Interviewer: The target is a bacterial PqqD family protein: MSDNESGTPRAKWSRSQRFRLTPAGRDAGNSYRQDIVASRAEAGRKSFDEARGAWAARLALEPTDGLYLGELLEAPRTIQEIVAALDGCGPQRSDVRPAIERLVHVRMMELVEPPPAPPAPRWRW

The starting nanobody, numbered sequentially along its chain, is: QVQLQESGGGLVQPGGSLRLSCAASGTLFSLNKMGWYRQAPGKERELVASITSDGRTNYAESVEGRFTISRDNVKNTLYLQMNSLKPEDTAMYYCRDFQLLSWGQGTQVTVSS

Structure prediction before any mutation:
Amino acid sequence: MSDNESGTPRAKWSRSQRFRLTPAGRDAGNSYRQDIVASRAEAGRKSFDEARGAWAARLALEPTDGLYLGELLEAPRTIQEIVAALDGCGPQRSDVRPAIERLVHVRMMELVEPPPAPPAPRWRW
Amino acid sequence: QVQLQESGGGLVQPGGSLRLSCAASGTLFSLNKMGWYRQAPGKERELVASITSDGRTNYAESVEGRFTISRDNVKNTLYLQMNSLKPEDTAMYYCRDFQLLSWGQGTQVTVSS
């Protein structure tokens, strides 16, 4: 099937493919928003960081995962769109793809499947 | 609790202008990236414009050159100046705090002759 002499296949995800939240990912993203609001993050940066850390620990996620999940609450997004949305929010550009891969692995996100390819004429058509 | 309250929507003719405001309360507004999204009936909510805490802006291609996002960190208020409005700009417009993932209730913009 695949001959991956160089290791991990990188061609699986094109820049135009979109990701969406699974039901678990949606619940996690909504709970992040609720937990941050409930913590009264207005009490300062420590309260915000503490609430985010507690949320992440409860769900076995990373604190910044709330930002990735939150961007997908409204619509599926490409990696490029996620990078643009999170610019200035802490995550570096190079952090985004590994985070998405991890969130897909733990089934918080999933690739939106492309439409089925038309039948290929393998024989005569 | 963090609250975002949009205002300034309304009915306007094509080519007209509106200015949206978003008042923020109980928040780290001056430290957070803020933005405007919009949602037309039957469509997904899309990013229109964003502005970082240090003032860097980004715009959807469909609105670049016509819309201007700005913020007043003293009044904790986010703005969207919308010029040269088109019928396809008709949507509910929402303010967002990207760090807190919070939204306002929205303000309706309708562009119709």

How does it sit?

Designer: Its CDR3 lies against the target's helices, with F98, Q99, L100 and L101 making largely nonpolar contacts. Nearby, binder K33 hydrogen-bonds to the target's backbone, while binder R45, R56 and R96 form salt bridges with target E74, D87 and E71. All structures and binding changes here are computed predictions, unconfirmed by measurement.

Interviewer: Binder F98, in CDR3, rests against target A85 and C89. What does F98->N do?

Designer: It ranks worse, and the model finds no reliable placement. A small polar amide probably cannot cover that nonpolar patch as the ring does.

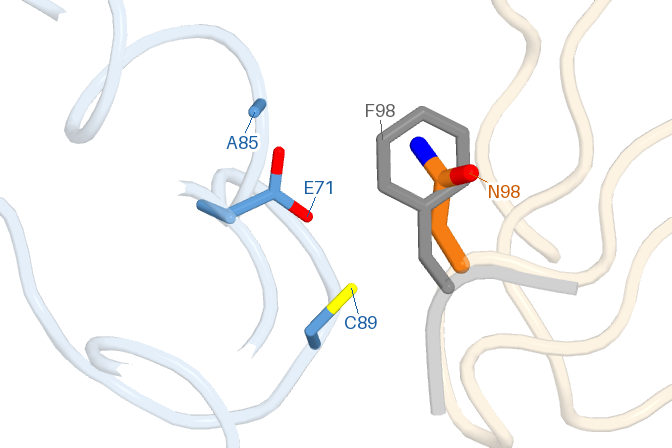
F98->N near target E71, A85 and C89, with the old side chain gray, the new one orange and target residues blue. Here and below, any dashes link polar atoms that lie close in one sampled model; the text follows the consensus of the predictions, so the two can differ.

Interviewer: And L28->G with Q99->K? In CDR1, L28 grazes target A41; Q99 contacts target F48 and hydrogen-bonds to C89's backbone.

Designer: Predicted binding weakens sharply, with no dependable pose. A charge beside F48 or a floppier CDR1 could be responsible.

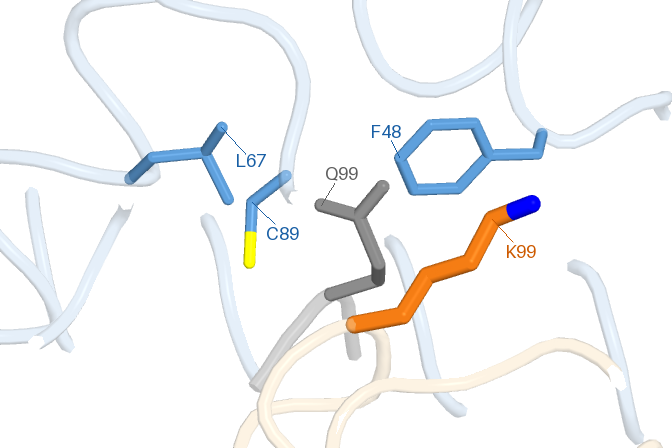
Q99->K near target F48, L67 and C89.

Interviewer: T52 in CDR2 only brushes target D87 and G88. What about T52->G?

Designer: That is expected to hurt, and the docking becomes uncertain. Such faint contacts hardly explain it; perhaps threonine supports the loop's shape.

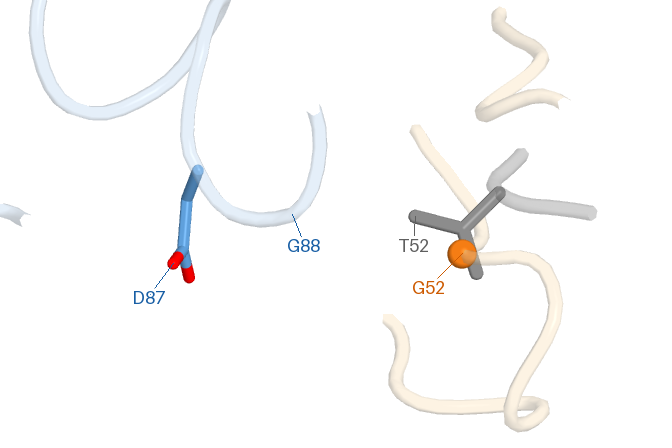
T52->G near target D87 and G88.

Interviewer: Take F98->Y with L101->T. F98 meets target A85 and C89, and L101 meets target Y32, R33 and G70.

Designer: The modelled interface improves, making this the baseline. Y98 keeps the ring's contacts, while T101 touches Y32 and G70 and hydrogen-bonds to R33 through its backbone. Some framework contacts disappear, including binder Y37's bond to target E71. Neither mutation can be credited alone.

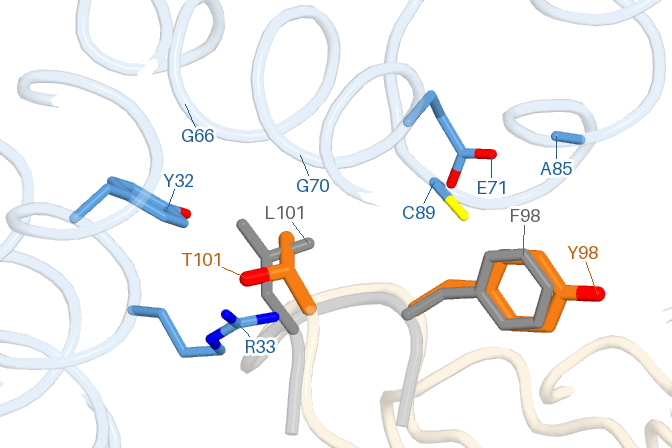
L101->T and F98->Y near target Y32, R33, G70, A85 and C89.

Interviewer: What about Y98->T with L100->A? Y98 covers target A85 and C89; L100 lies against target I36, R40 and F48.

Designer: This variant is far less likely to bind, by the model, which cannot place it convincingly. Shrinking both side chains probably removes too much nonpolar contact.

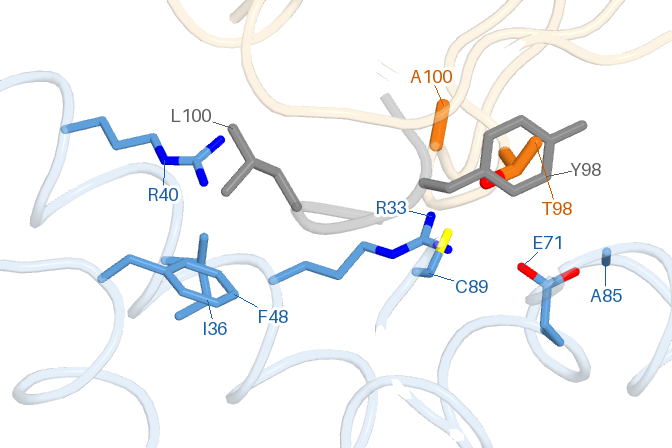
Y98->T and L100->A near target I36, R40, F48, A85 and C89.

Interviewer: Q99 now hydrogen-bonds to target C89's backbone and, through its own backbone, to target Y32. How does Q99->M fare?

Designer: It is predicted to strengthen binding and becomes the baseline. M99 gives up the C89 hydrogen bond, keeps the Y32 one and nestles against target F48, L67 and C89. A flexible hydrophobic chain apparently suits this pocket better than an amide.

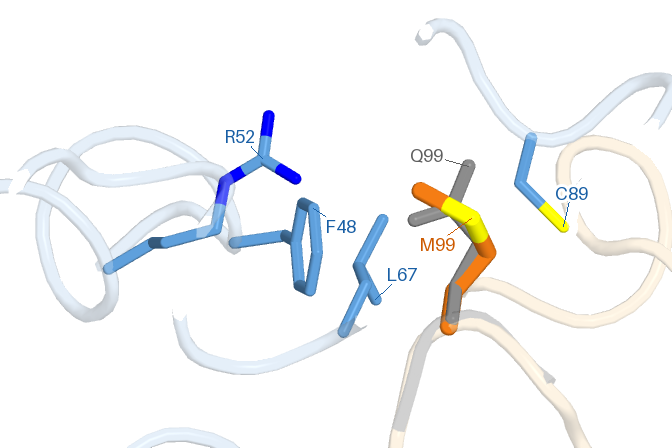
Q99->M near target F48, R52, L67 and C89.

Interviewer: In CDR1, G26 skims target R40, and K33 bonds to the backbone of target A84, A85 and D87. What of G26->S with K33->P?

Designer: The pair ranks far worse, without a trustworthy pose. Proline cannot donate lysine's hydrogen bonds, a plausible cause, though serine may contribute.

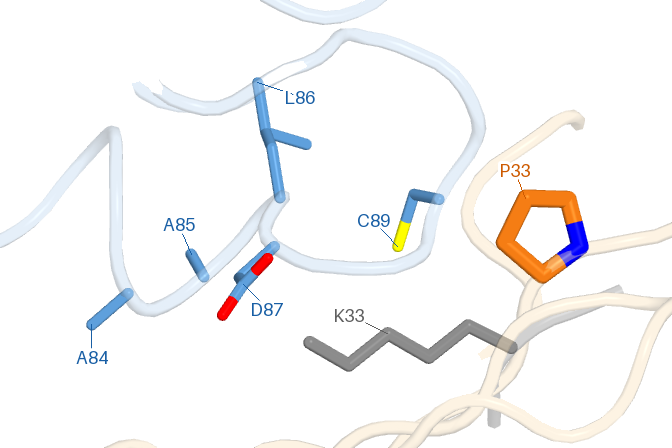
K33->P near target A84, A85, D87 and C89.

Interviewer: And T101->D, where threonine touches target Y32 and G70 and its backbone bonds to target R33?

Designer: The modelled interface deteriorates. D101 keeps the backbone bond and adds a salt bridge with R33, but loses the Y32 and G70 contacts. The charge pair seemingly cannot repay that lost fit.

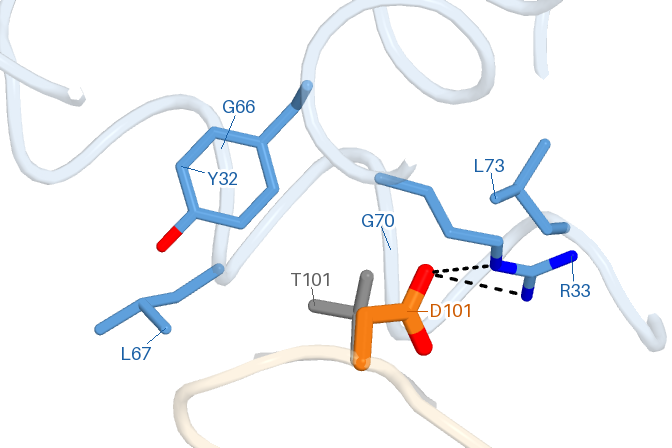
T101->D near target Y32, R33 and G70.

Interviewer: What does K33->R alone do to the binder's hold on the backbone of target A84, A85 and D87?

Designer: It is expected to hurt badly, and no credible pose emerges. The charge is retained, so shape probably matters: lysine's compact tip may fit among backbone carbonyls where arginine's broad, flat group cannot.

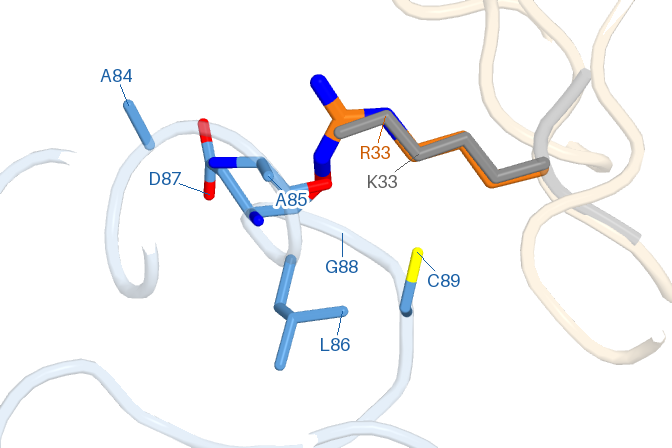
Binder K33->R near target A84, A85, D87 and C89.

Interviewer: Y98 spans target A85 and C89. And Y98->V?

Designer: It ranks much worse. V98 touches C89 but loses A85, suggesting that a hydrophobic side chain here also needs reach.

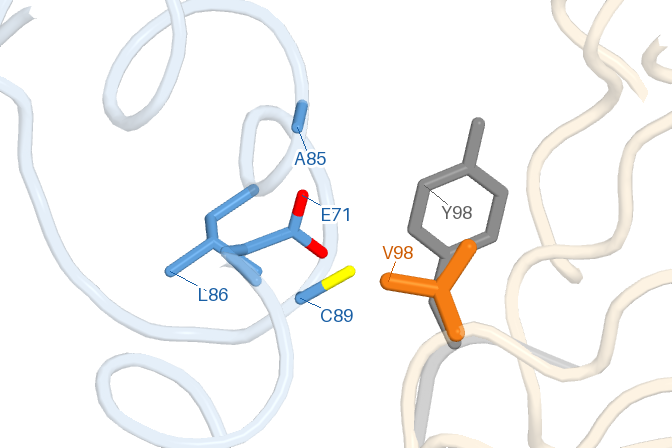
Y98->V near target E71, A85 and C89.

Interviewer: Consider L28->F with Y98->F. L28 has no persistent partner, while Y98 sits against target A85 and C89.

Designer: Together they are predicted to weaken binding. Yet F28 reaches target G44, F98 adds target E71, and framework contacts appear, including binder E44's salt bridge with target R18. These gains leave the decline unexplained, and neither mutation is isolated.

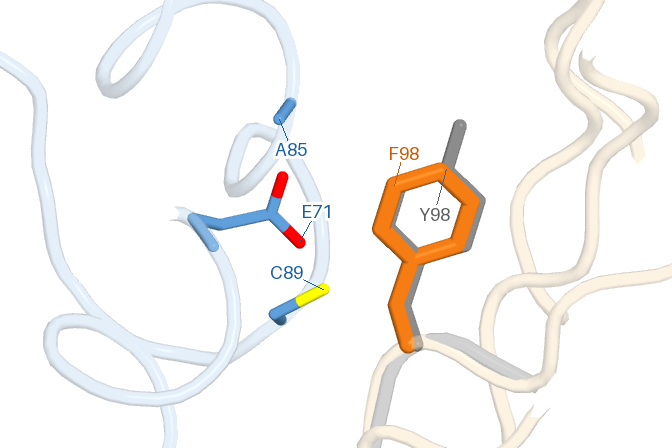
Y98->F near target E71, A85 and C89.

Interviewer: What about R56->G with L100->K? R56 in CDR2 pairs with target D87; L100 contacts target I36, R40 and F48.

Designer: The variant ranks far worse and has no reliable pose. It removes a salt bridge and puts a positive charge by hydrophobic residues and R40; either could be costly.

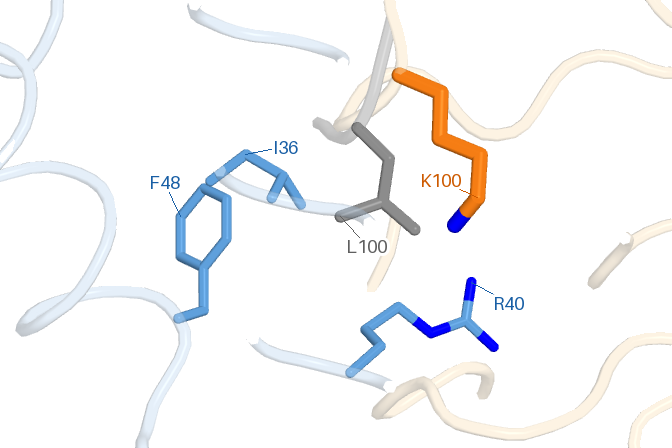
L100->K, overlaid on the baseline's pose, near target I36, R40 and F48.

Interviewer: And L28->I alone, where leucine makes no lasting target contact?

Designer: Predicted binding is essentially unchanged, so the baseline stays. I28 meets target G44 and F48, and binder L31 meets target R45, but these peripheral contacts seem to add little.

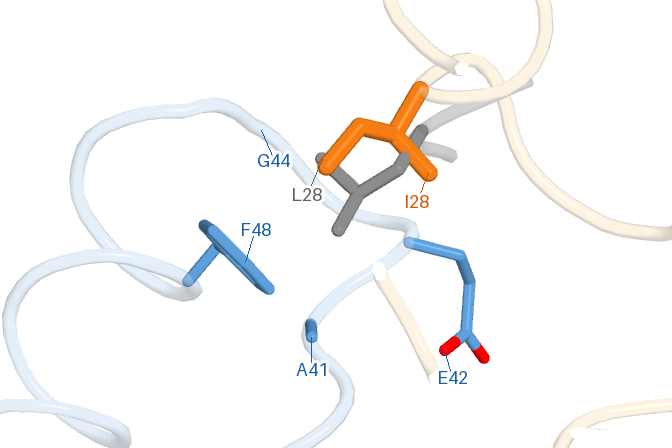
L28->I near target A41, G44 and F48.

Interviewer: Take Y98->M with T101->Q, replacing the ring by target A85 and C89 and the threonine by target Y32, R33 and G70.

Designer: This is less likely to bind, by the model. M98 loses C89, and Q101 touches all of threonine's partners but lacks the backbone bond to R33. Either loss might outweigh the contacts gained elsewhere.

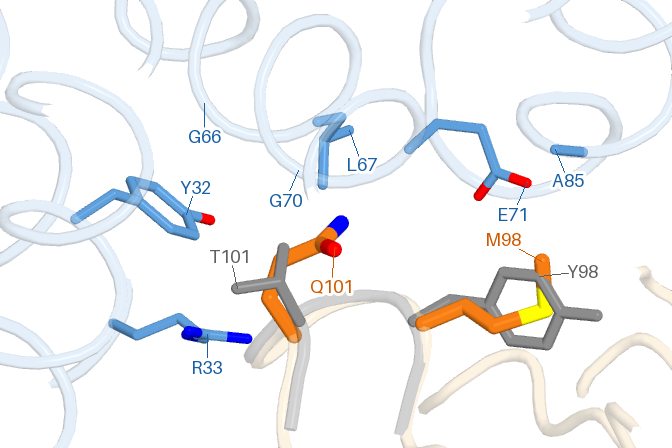
T101->Q and Y98->M near target Y32, R33, G70 and A85.

Interviewer: T27 in CDR1 lightly touches target R40. What happens with T27->D?

Designer: It is expected to help and joins the baseline. D27 forms a salt bridge with R40, probably a net gain because threonine had so little contact to surrender.

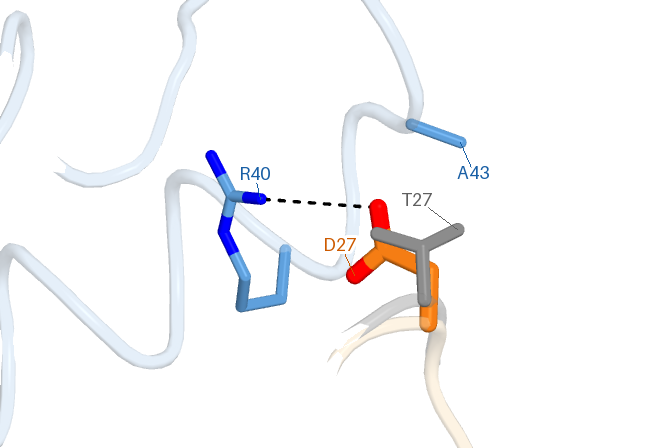
T27->D near target R40 and A43.

Interviewer: And N32->S, at a CDR1 position without a regular target partner?

Designer: It ranks about level and is not kept. S32 stays clear of the target too, which may be why. Elsewhere, binder L31 gains target R45 while M99 loses target L67.

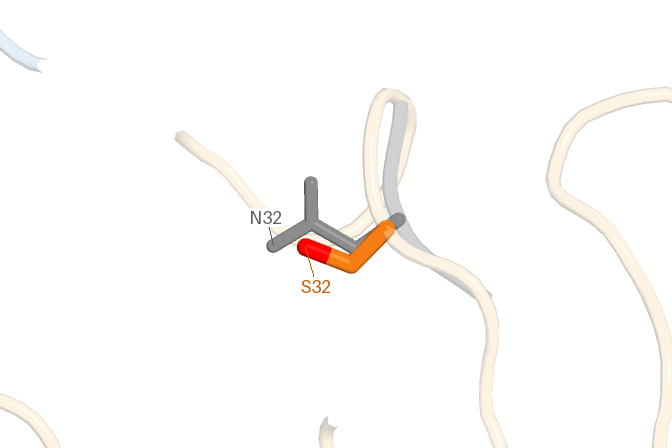
Binder N32->S, with no target residue close enough to draw.

Interviewer: The baseline's M99 contacts target F48, L67 and C89, with a backbone bond to target Y32. What about M99->F?

Designer: The modelled interface deteriorates greatly. F99 retains F48 and C89 but loses L67 and the Y32 bond. A rigid ring probably cannot settle in as methionine does.

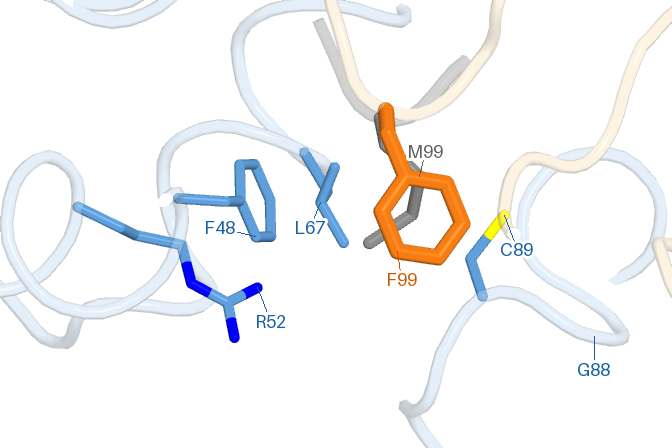
M99->F near target F48, L67 and C89.

Interviewer: And M99->E, in that same pocket of target F48, L67 and C89?

Designer: Predicted binding falls steeply. E99 pairs with target R52 and still touches C89, but loses F48, L67 and the Y32 bond, and D27's bridge to target R40 disappears. The new charge pair appears a poor trade for filling the pocket.

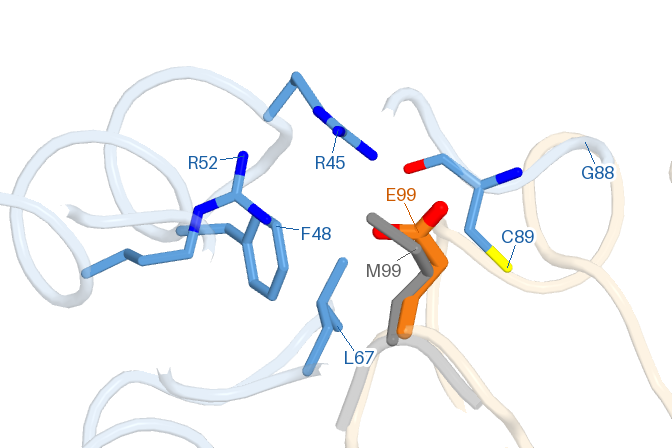
M99->E near target F48, R52, L67 and C89.

Interviewer: What does K33->Y do, replacing the lysine bonded to the backbone of target A84, A85 and D87?

Designer: It ranks far worse, with no convincing placement. Like arginine and proline, tyrosine presumably cannot reproduce lysine's bonding geometry.

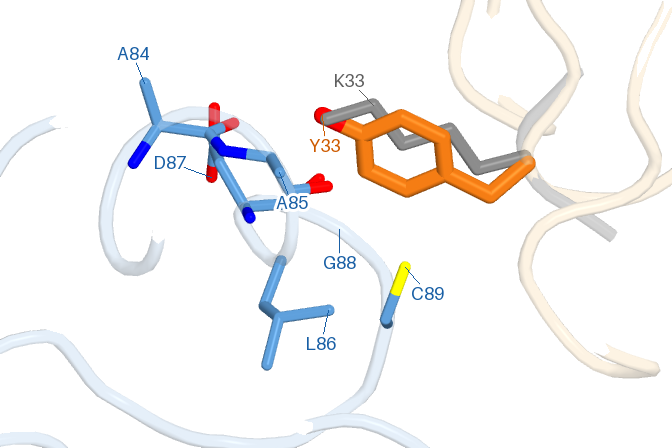
K33->Y, overlaid on the baseline's pose, near target A84, A85, D87 and C89.

Interviewer: Which design is best overall?

Designer: The one carrying T27->D, F98->Y, Q99->M and L101->T: QVQLQESGGGLVQPGGSLRLSCAASGDLFSLNKMGWYRQAPGKERELVASITSDGRTNYAESVEGRFTISRDNVKNTLYLQMNSLKPEDTAMYYCRDYMLTSWGQGTQVTVSS

It ranks far better than the start, and the model is confident of its interface.

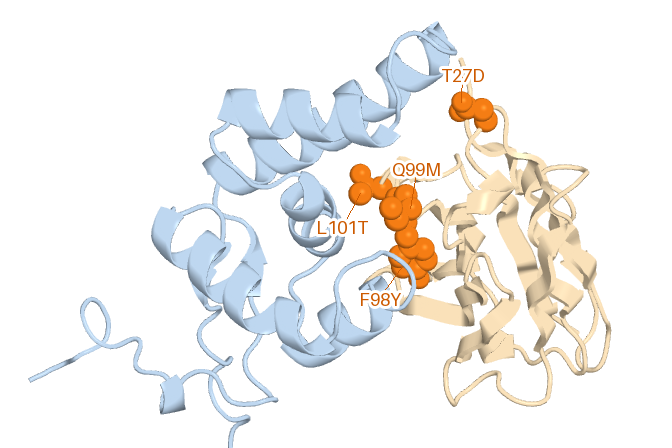
The final complex, with the target pale blue, the binder pale orange and side chains differing from the start as orange spheres.

Interviewer: What does this target want from a binder?

Designer: The predictions favor a closely fitted CDR3: an aromatic ring at 98 over target A85 and C89, flexible methionine at 99 against target F48, L67 and C89, and small, neutral threonine at 101 by target Y32 and G70. Leucine at 100 looks worth keeping, though it only changes alongside other mutations.

Around that core, they favor lysine at binder 33 for the backbone of target A84, A85 and D87, and aspartate at 27 facing target R40. The best design also retains the bridges from binder R45, R56 and R96 to target E74, D87 and E71.

They argue against replacing K33, even with arginine, against shrinking 98, against a ring or charge at 99, and against glycine at 52. A new salt bridge is expected to help where it adds to the existing fit, and to hurt where it displaces close nonpolar contact.